Biochemist: This site on a Dyadobacter plasmid stabilization protein mixes greasy side chains with charged ones. How does a nanobody cover the former without stranding the latter away from water?

The target is: MVVLFVNRFRKDLKSVPQNVRKKVFDVIQKLEAAESLEKSGLDCRKMEGQKSHEHYYRIRIGDWRIGVEYIHPDVTLLRVLSRGEIYKSFP

The starting nanobody is: EVQLVESGGGLVQTGDSLRLSCAASGSTELIRIMAWFRQAPGKQRELVARVDRRGNTDYADFAKVRFTISRDTAKQTVYLQMSSLRPEDTAVYYCAVETLLYDYWGQGTQVTVSS

Computed backbone of the complex, before any changes:
């Protein structure tokens, strides 16, 4: 798939621990190699409470979450936040 | 960090071909996308072509037919093969790379196409 970043995601990523950044890099490689989000092998769920035209998902990596917008074949990485923060701040 | 060295620019005539090269060094394992941009005098810098780690390419409309981007992963080098050059292709051509945290730019190489 095509993996895209926004500037806010890069800002978030600079603030997380180095071991989390390494895991995020591994997630990106899996997304690039995968045919779809559903076939990526990642722990991914659609965010609740969305409008019908919204396509927000979160990917779990330990105690952290990657907030994404998924419109096949494009995955746009929007945020990387702790599990508590993602439900408060994303989307 | 990533350092970029461009080469292959110069003065050519309409209809000629030219191959640009850009070698990346430093933290090259972090590179996701390698690309070429160009900037003509008084104009905004514009994408010419890009290539990802899997070899997927994307071209600006003006470049789709006449230009080819390729990547040598072993050398961490990106190429731009330009064919059927026209005076409107005259610009400074910039190598660019995207990593996870930062974007990096070369100093640029001048391409001048005379009529």
């Amino acid at each position: 798939m095509v993996v895209l970043f926004v500037n806010r995601f890069r800002k978030d990523l600079k603030s997380v621990p180095q071991n989390v950044r390494k895991k995020v890099f591994d997630v990106i490689q899996k997304l690039e190699a995968a045919e779809s989000l559903e076939k990526s092998g990642l722990d991914c769920r659609k965010m609740e409470g969305q409008k019908s035209h919204e396509h927000y998902y979160r990917i779990r990596i330990g105690d952290w979450r990657i907030g994404v917008e998924y419109i096949h074949p494009d995955v746009t990485l929007l945020r990387v936040l702790s599990r508590g923060e993602i439900y408060k701040s994303f989307p | 960090e990533v350092q970029l060295v461009e080469s292959g620019g110069g003065l050519v005539q309409t209809g000629d071909s030219l191959r640009l090269s850009c070698a990346a060094s430093g933290s090259t394992e972090l590179i996701r996308i390698m690309a070429w941009f160009r900037q003509a005098p008084g104009k905004q810098r514009e994408l010419v072509a890009r290539v990802d780690r899997r070899g997927n390419t994307d071209y600006a409309d003006f470049a789709k037919v006449r230009f080819t981007i390729s990547r040598d992963t072993a050398k961490q080098t990106v190429y731009l093969q330009m064919s059927s050059l026209r005076p409107e292709d005259t610009a400074v051509y910039y190598c660019a790379v995207e990593t996870l945290l930062y974007d990096y730019w070369g100093q640029g190489t001048q391409v001048t196409v005379s009529s």

Structural biologist: All the structures and outcomes here, whether gains, losses or ties, are computational predictions rather than measurements. Numbering runs sequentially along each chain, without an antibody scheme. Initially, binder L100 in CDR3 rests against target F5, L13, F25 and I28. Binder R32 and R53 form salt bridges with target E32, and binder D103 with target R10. Each mutant is built on and compared with the baseline, the best design so far.

Biochemist: What happens with R32K, R53G, E98F and L101I, spanning all three CDRs?

Structural biologist: The mutant ranks lower, with no reliable docking arrangement. Both arginines that paired with target E32 are replaced, as is the leucine touching target L13. Glycine cannot form a salt bridge, which may matter, but the four swaps cannot be separated.

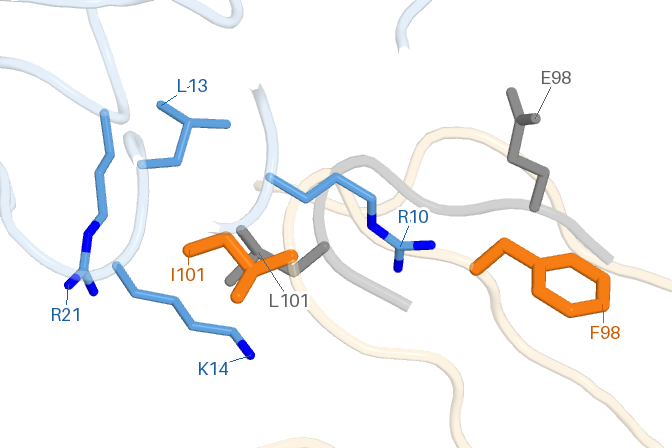
Binder swaps L101I and E98F near target R10, L13, K14 and R21, with old side chains gray, new ones orange and target residues blue. Each close-up shows one of several predicted models, with close polar atoms joined by dashes; the discussion ignores those that don't recur across predictions.

Biochemist: And I31F in CDR1, with E98L, L101N and Y102D in CDR3?

Structural biologist: This set is computed to be favorable and becomes the baseline. Binder I31 had no lasting contact, whereas F31 lies against target F5, F25, I28 and Q29. The pose shifts: binder R50 now meets target V2 and pairs with D74, while binder R32 leaves target V3 and F5. Binder D52 comes near the like-charged target E32. Positions 101 and 102 give up target L13 and K14 and only graze R10, and L98 makes no steady contact. An aromatic ring covering hydrophobic surface is a plausible explanation, though no swap is isolated.

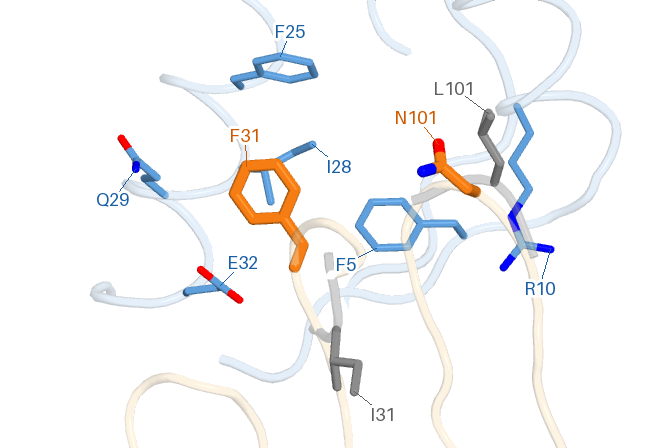
I31F and L101N near target F5, R10, F25, I28, Q29 and E32, with the old binder laid onto the new pose.

Biochemist: How about R54N in CDR2 and D103V in CDR3?

Structural biologist: Predicted binding is much weaker, and the placement becomes uncertain. Binder R54 lay against target E32 and A33, and binder D103 paired with target R10. Valine cannot balance that arginine's charge, and asparagine has less reach than R54, so either swap could contribute.

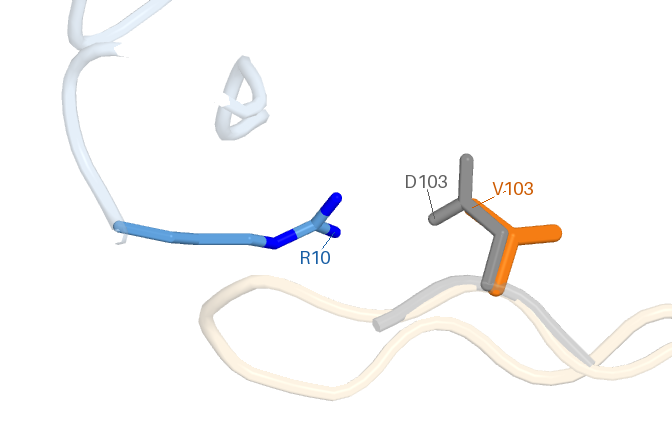
D103V near target R10, with the mutant laid onto the earlier pose.

Biochemist: What does D58N do in CDR2?

Structural biologist: It is predicted to be strongly advantageous, and we carry it forward. Binder D58 sat close to target D74, acid against acid. Asparagine is about the same size, but neutral and able to donate a hydrogen bond, which it makes to D74. Trading repulsion for attraction probably explains the gain. Binder R50 also picks up target L4, and binder N56 meets target M1.

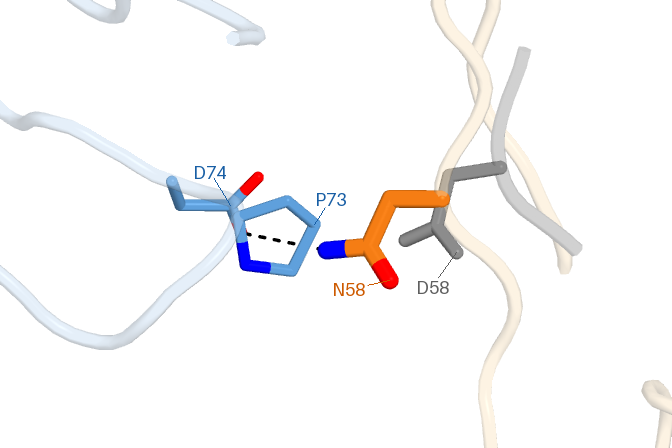
D58N beside target P73 and D74.

Biochemist: And R53I, in the same loop?

Structural biologist: That mutant ranks far lower. Binder R53 formed a salt bridge with target E32, which isoleucine merely brushes. A new contact between binder I33 and target L4 does not make up for it. I infer that this acid is best met by a long, positive side chain.

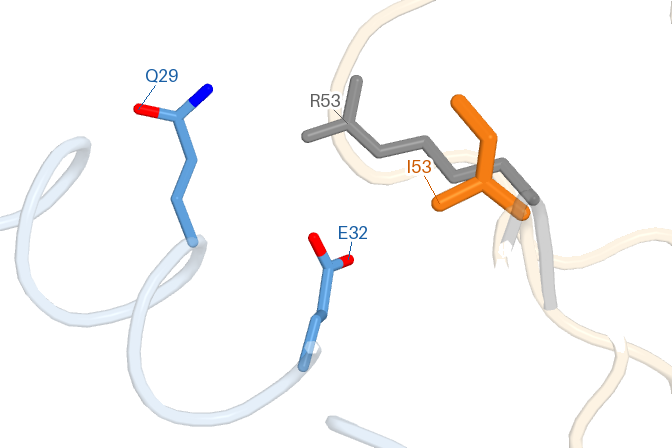
R53I near target Q29 and E32.

Biochemist: Suppose we combine N58I in CDR2 with L100F in CDR3.

Structural biologist: The pair is computed to be highly unfavorable. Isoleucine cannot keep the hydrogen bond to target D74, and only skims target V2 and P73. Binder F100 retains the backbone hydrogen bond to target R10 and most of leucine's neighbors, exchanging F9 for I28. Binder N56 also loses target M1. The missing polar partner for D74 is one suspect, and the ring's bulk another.

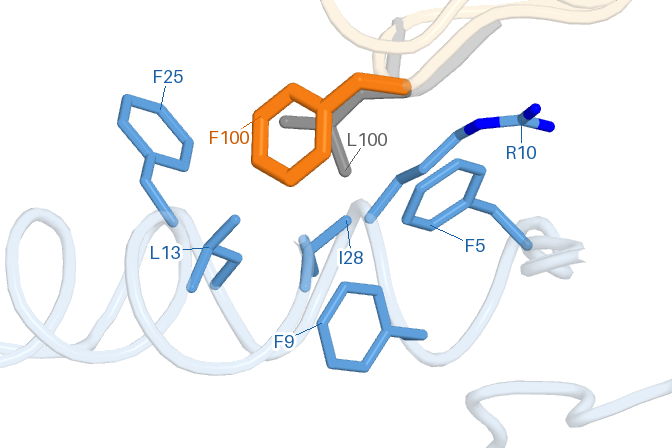
L100F among target F5, F9, R10, L13, F25 and I28.

Biochemist: What about L100M and D102E, both in CDR3?

Structural biologist: Conservative as they look, they are predicted to be very damaging. Methionine reaches target I28 but loses F9, F25 and the backbone bond to R10. In CDR1, binder F31 loses target F5 and F25, and binder L30 loses F25, although binder R32 gains F25 and a salt bridge to target E32. Position 102 hardly meets target R10 with either acid. Perhaps flexible methionine organizes the hydrophobic cluster less well than branched leucine.

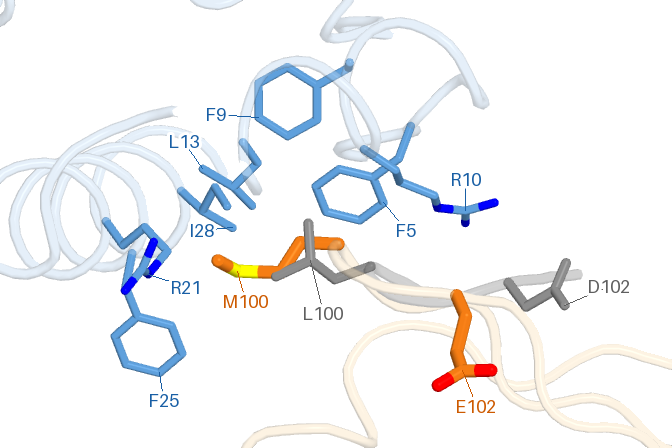
L100M and D102E near target F5, F9, R10, L13, R21, F25 and I28.

Biochemist: And I33L with M34E, in CDR1?

Structural biologist: Predicted binding is stronger, so both enter the baseline. Binder L33 touches target V2 just as isoleucine did, and position 34 has no steady contact either way. Binder D52 no longer sits close to target E32, which may ease repulsion, but binder R50 loses target L4 and binder N56 loses its bond to target M1. The contacts do not clearly explain the gain.

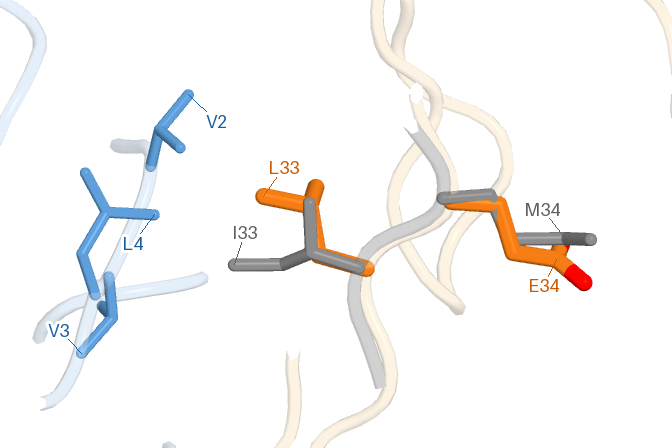
I33L and M34E near target V2, V3 and L4.

Biochemist: How do E29S in CDR1 and T99D in CDR3 fare?

Structural biologist: Together they rank lower. Binder position 29 stays off the target, and D99 keeps threonine's backbone hydrogen bond to target R10. Neighboring binder L100 loses target I28, hinting at a small disturbance of the loop.

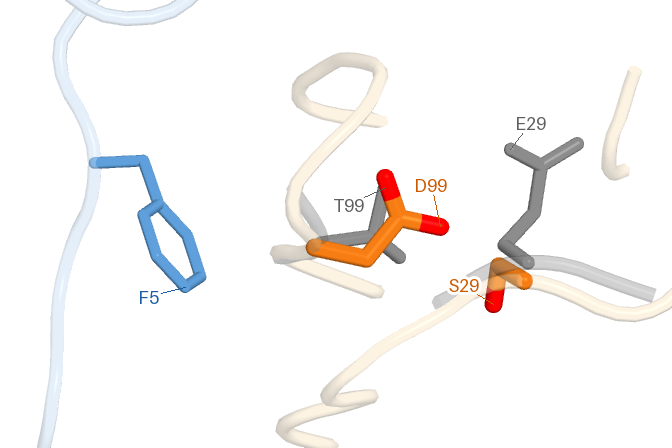
T99D and E29S, with target F5.

Biochemist: Now take L33E, E34M, R53I and T99D, across the three loops.

Structural biologist: These are computed to be very unfavorable, and no dependable pose emerges. A charge replaces the leucine that covered target V2, and the arginine serving target E32 is gone. R53I was costly by itself earlier, so it probably contributes.

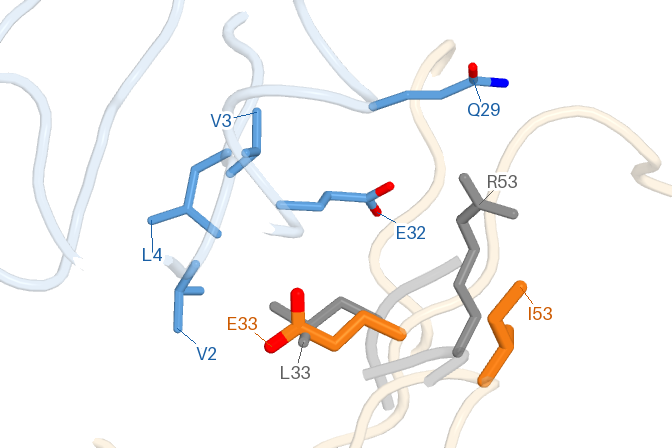
R53I and L33E near target V2, V3, L4, Q29 and E32, with the mutant laid onto the earlier pose.

Biochemist: What of four aromatics, R53Y and R54W in CDR2 with T99Y and L100Y in CDR3?

Structural biologist: Predicted binding is far weaker, with the docking unresolved. The swaps remove the charge paired with target E32 and enlarge both residues whose backbones bonded to target R10. Crowding is plausible, as is a poor fit for tyrosine's hydroxyl among leucine's greasy neighbors, but I cannot apportion the loss.

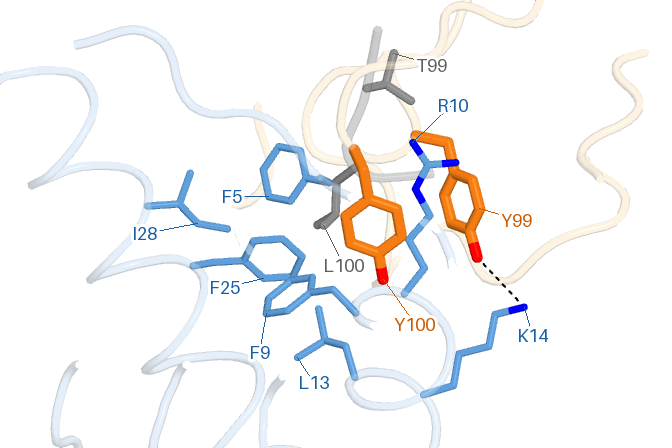
L100Y and T99Y near target F5, F9, R10, L13, K14, F25 and I28.

Biochemist: And T99D alone?

Structural biologist: It ranks far lower, a larger drop than it showed alongside E29S. The backbone bond to target R10 survives, so the contacts leave this unexplained. Aspartate may be costly to shield from water beside the hydrophobic cluster, or threonine's branching may help shape CDR3.

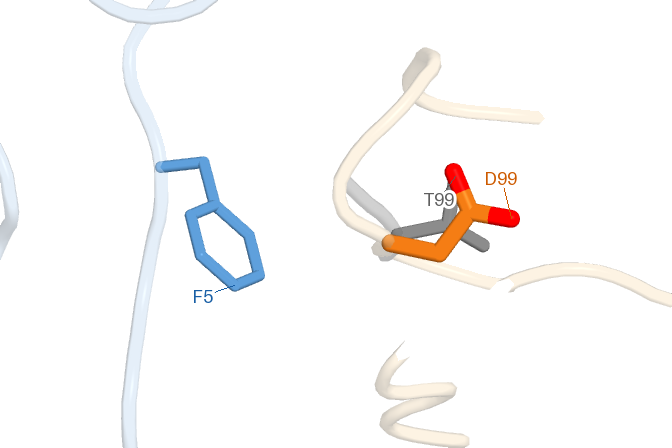
T99D, with target F5.

Biochemist: What if T99D comes with N56L in CDR2?

Structural biologist: That combination is predicted to be severely damaging. Binder position 56 has no stable contact before or after, and D99 still bonds to target R10. Binder R54 gains a hydrogen bond to the backbone of target E32, while binder L100 loses target I28. T99D could account for the decline by itself.

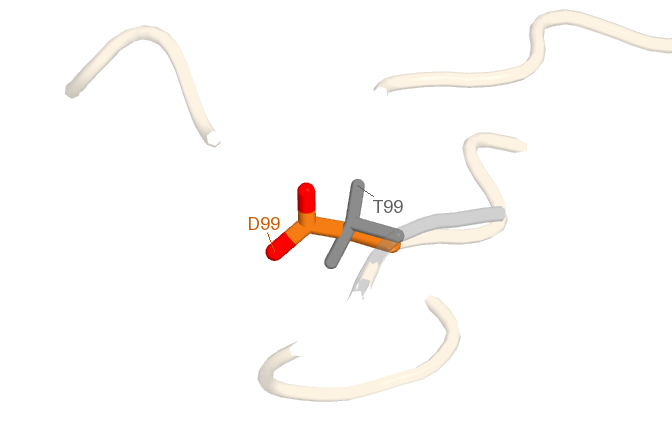
T99D, with no target residue close enough to draw.

Biochemist: What does L100Q do in CDR3?

Structural biologist: Predicted binding is much weaker, and the nanobody has no convincing placement. The baseline's leucine nestles among target F5, F9, L13, F25 and I28. Glutamine is similar in size, but its amide needs hydrogen-bond partners that those side chains cannot offer, which likely explains the loss.

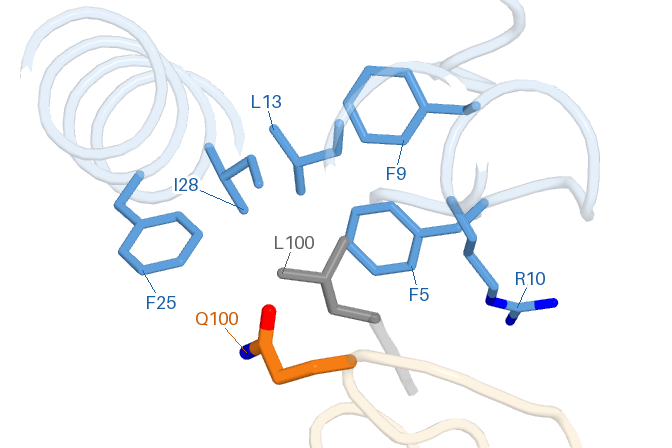
L100Q among target F5, F9, R10, L13, F25 and I28, with the mutant laid onto the earlier pose.

Biochemist: And E29R and F31R in CDR1, T57I in CDR2 and N101I in CDR3?

Structural biologist: The mutant ranks much lower. Binder R31 keeps none of the ring's contacts with target F5, F25, I28 and Q29, and binder positions 29 and 57 remain uninvolved. Binder R32 gains target F5 and takes over the E32 salt bridge from binder R53. Binder I101 adds a backbone bond to target R10, while binder L100 loses target F9. Losing the ring seems the likeliest cause, though it is not isolated.

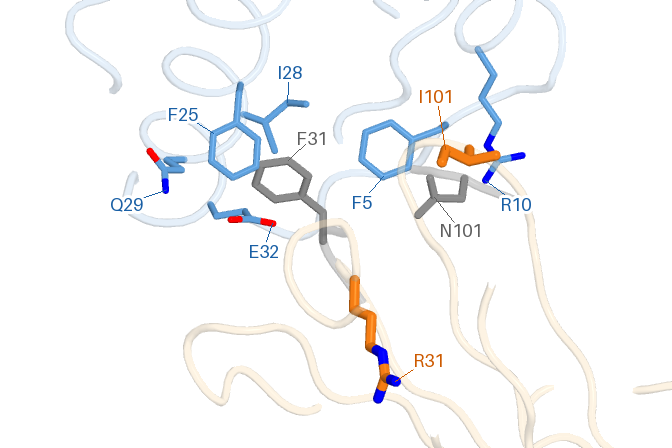
F31R and N101I near target F5, R10, F25, I28, Q29 and E32.

Biochemist: How about R50Q in CDR2?

Structural biologist: It is computed to be strongly unfavorable, leaving the pose in doubt. Binder R50 lay against target V2 and formed a salt bridge with target D74. Glutamine is shorter and neutral, so it probably cannot do both jobs.

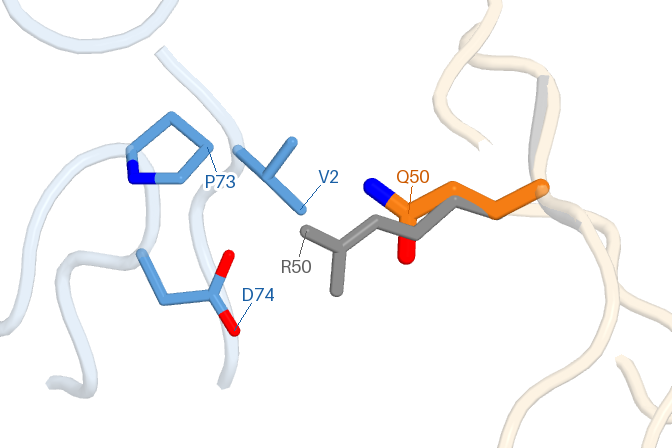
R50Q near target V2, P73 and D74, with the mutant laid onto the earlier pose.

Biochemist: Which design comes out best overall?

Structural biologist: The one carrying I31F, I33L, M34E, D58N, E98L, L101N and Y102D. It ranks far above the start, with a confidently predicted interface.

Its sequence is: EVQLVESGGGLVQTGDSLRLSCAASGSTELFRLEAWFRQAPGKQRELVARVDRRGNTNYADFAKVRFTISRDTAKQTVYLQMSSLRPEDTAVYYCAVLTLNDDYWGQGTQVTVSS

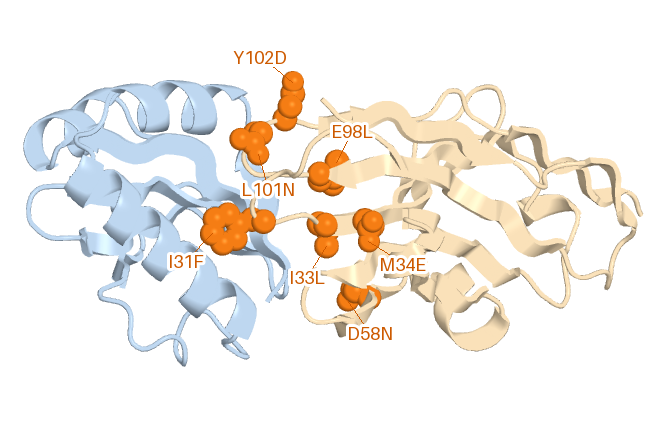
The final complex, target pale blue and binder pale orange, with side chains that differ from the start as orange spheres.

Biochemist: So what does this target want from a binder?

Structural biologist: The predictions favor a hydrophobic core with matched charges around it. Binder L100 and F31 cover the helical patch around target F25 and I28 and the strand residue F5, helped by binder L30 on F25 and L33 on target V2. Binder R50 pairs with target D74, R53 with target E32, and D103 with target R10, which also bonds to the backbones of binder T99 and L100. At binder position 58, neutral asparagine is favored over an acid, although its bond to D74 is not among the final design's main contacts.

The clearest things to avoid in the binder are glutamine at 100, aspartate at 99, and losing arginine at 50 or 53. Other replacements for L100, F31 and D103 also fare poorly in the predictions, but only in combinations, so those warnings are less certain.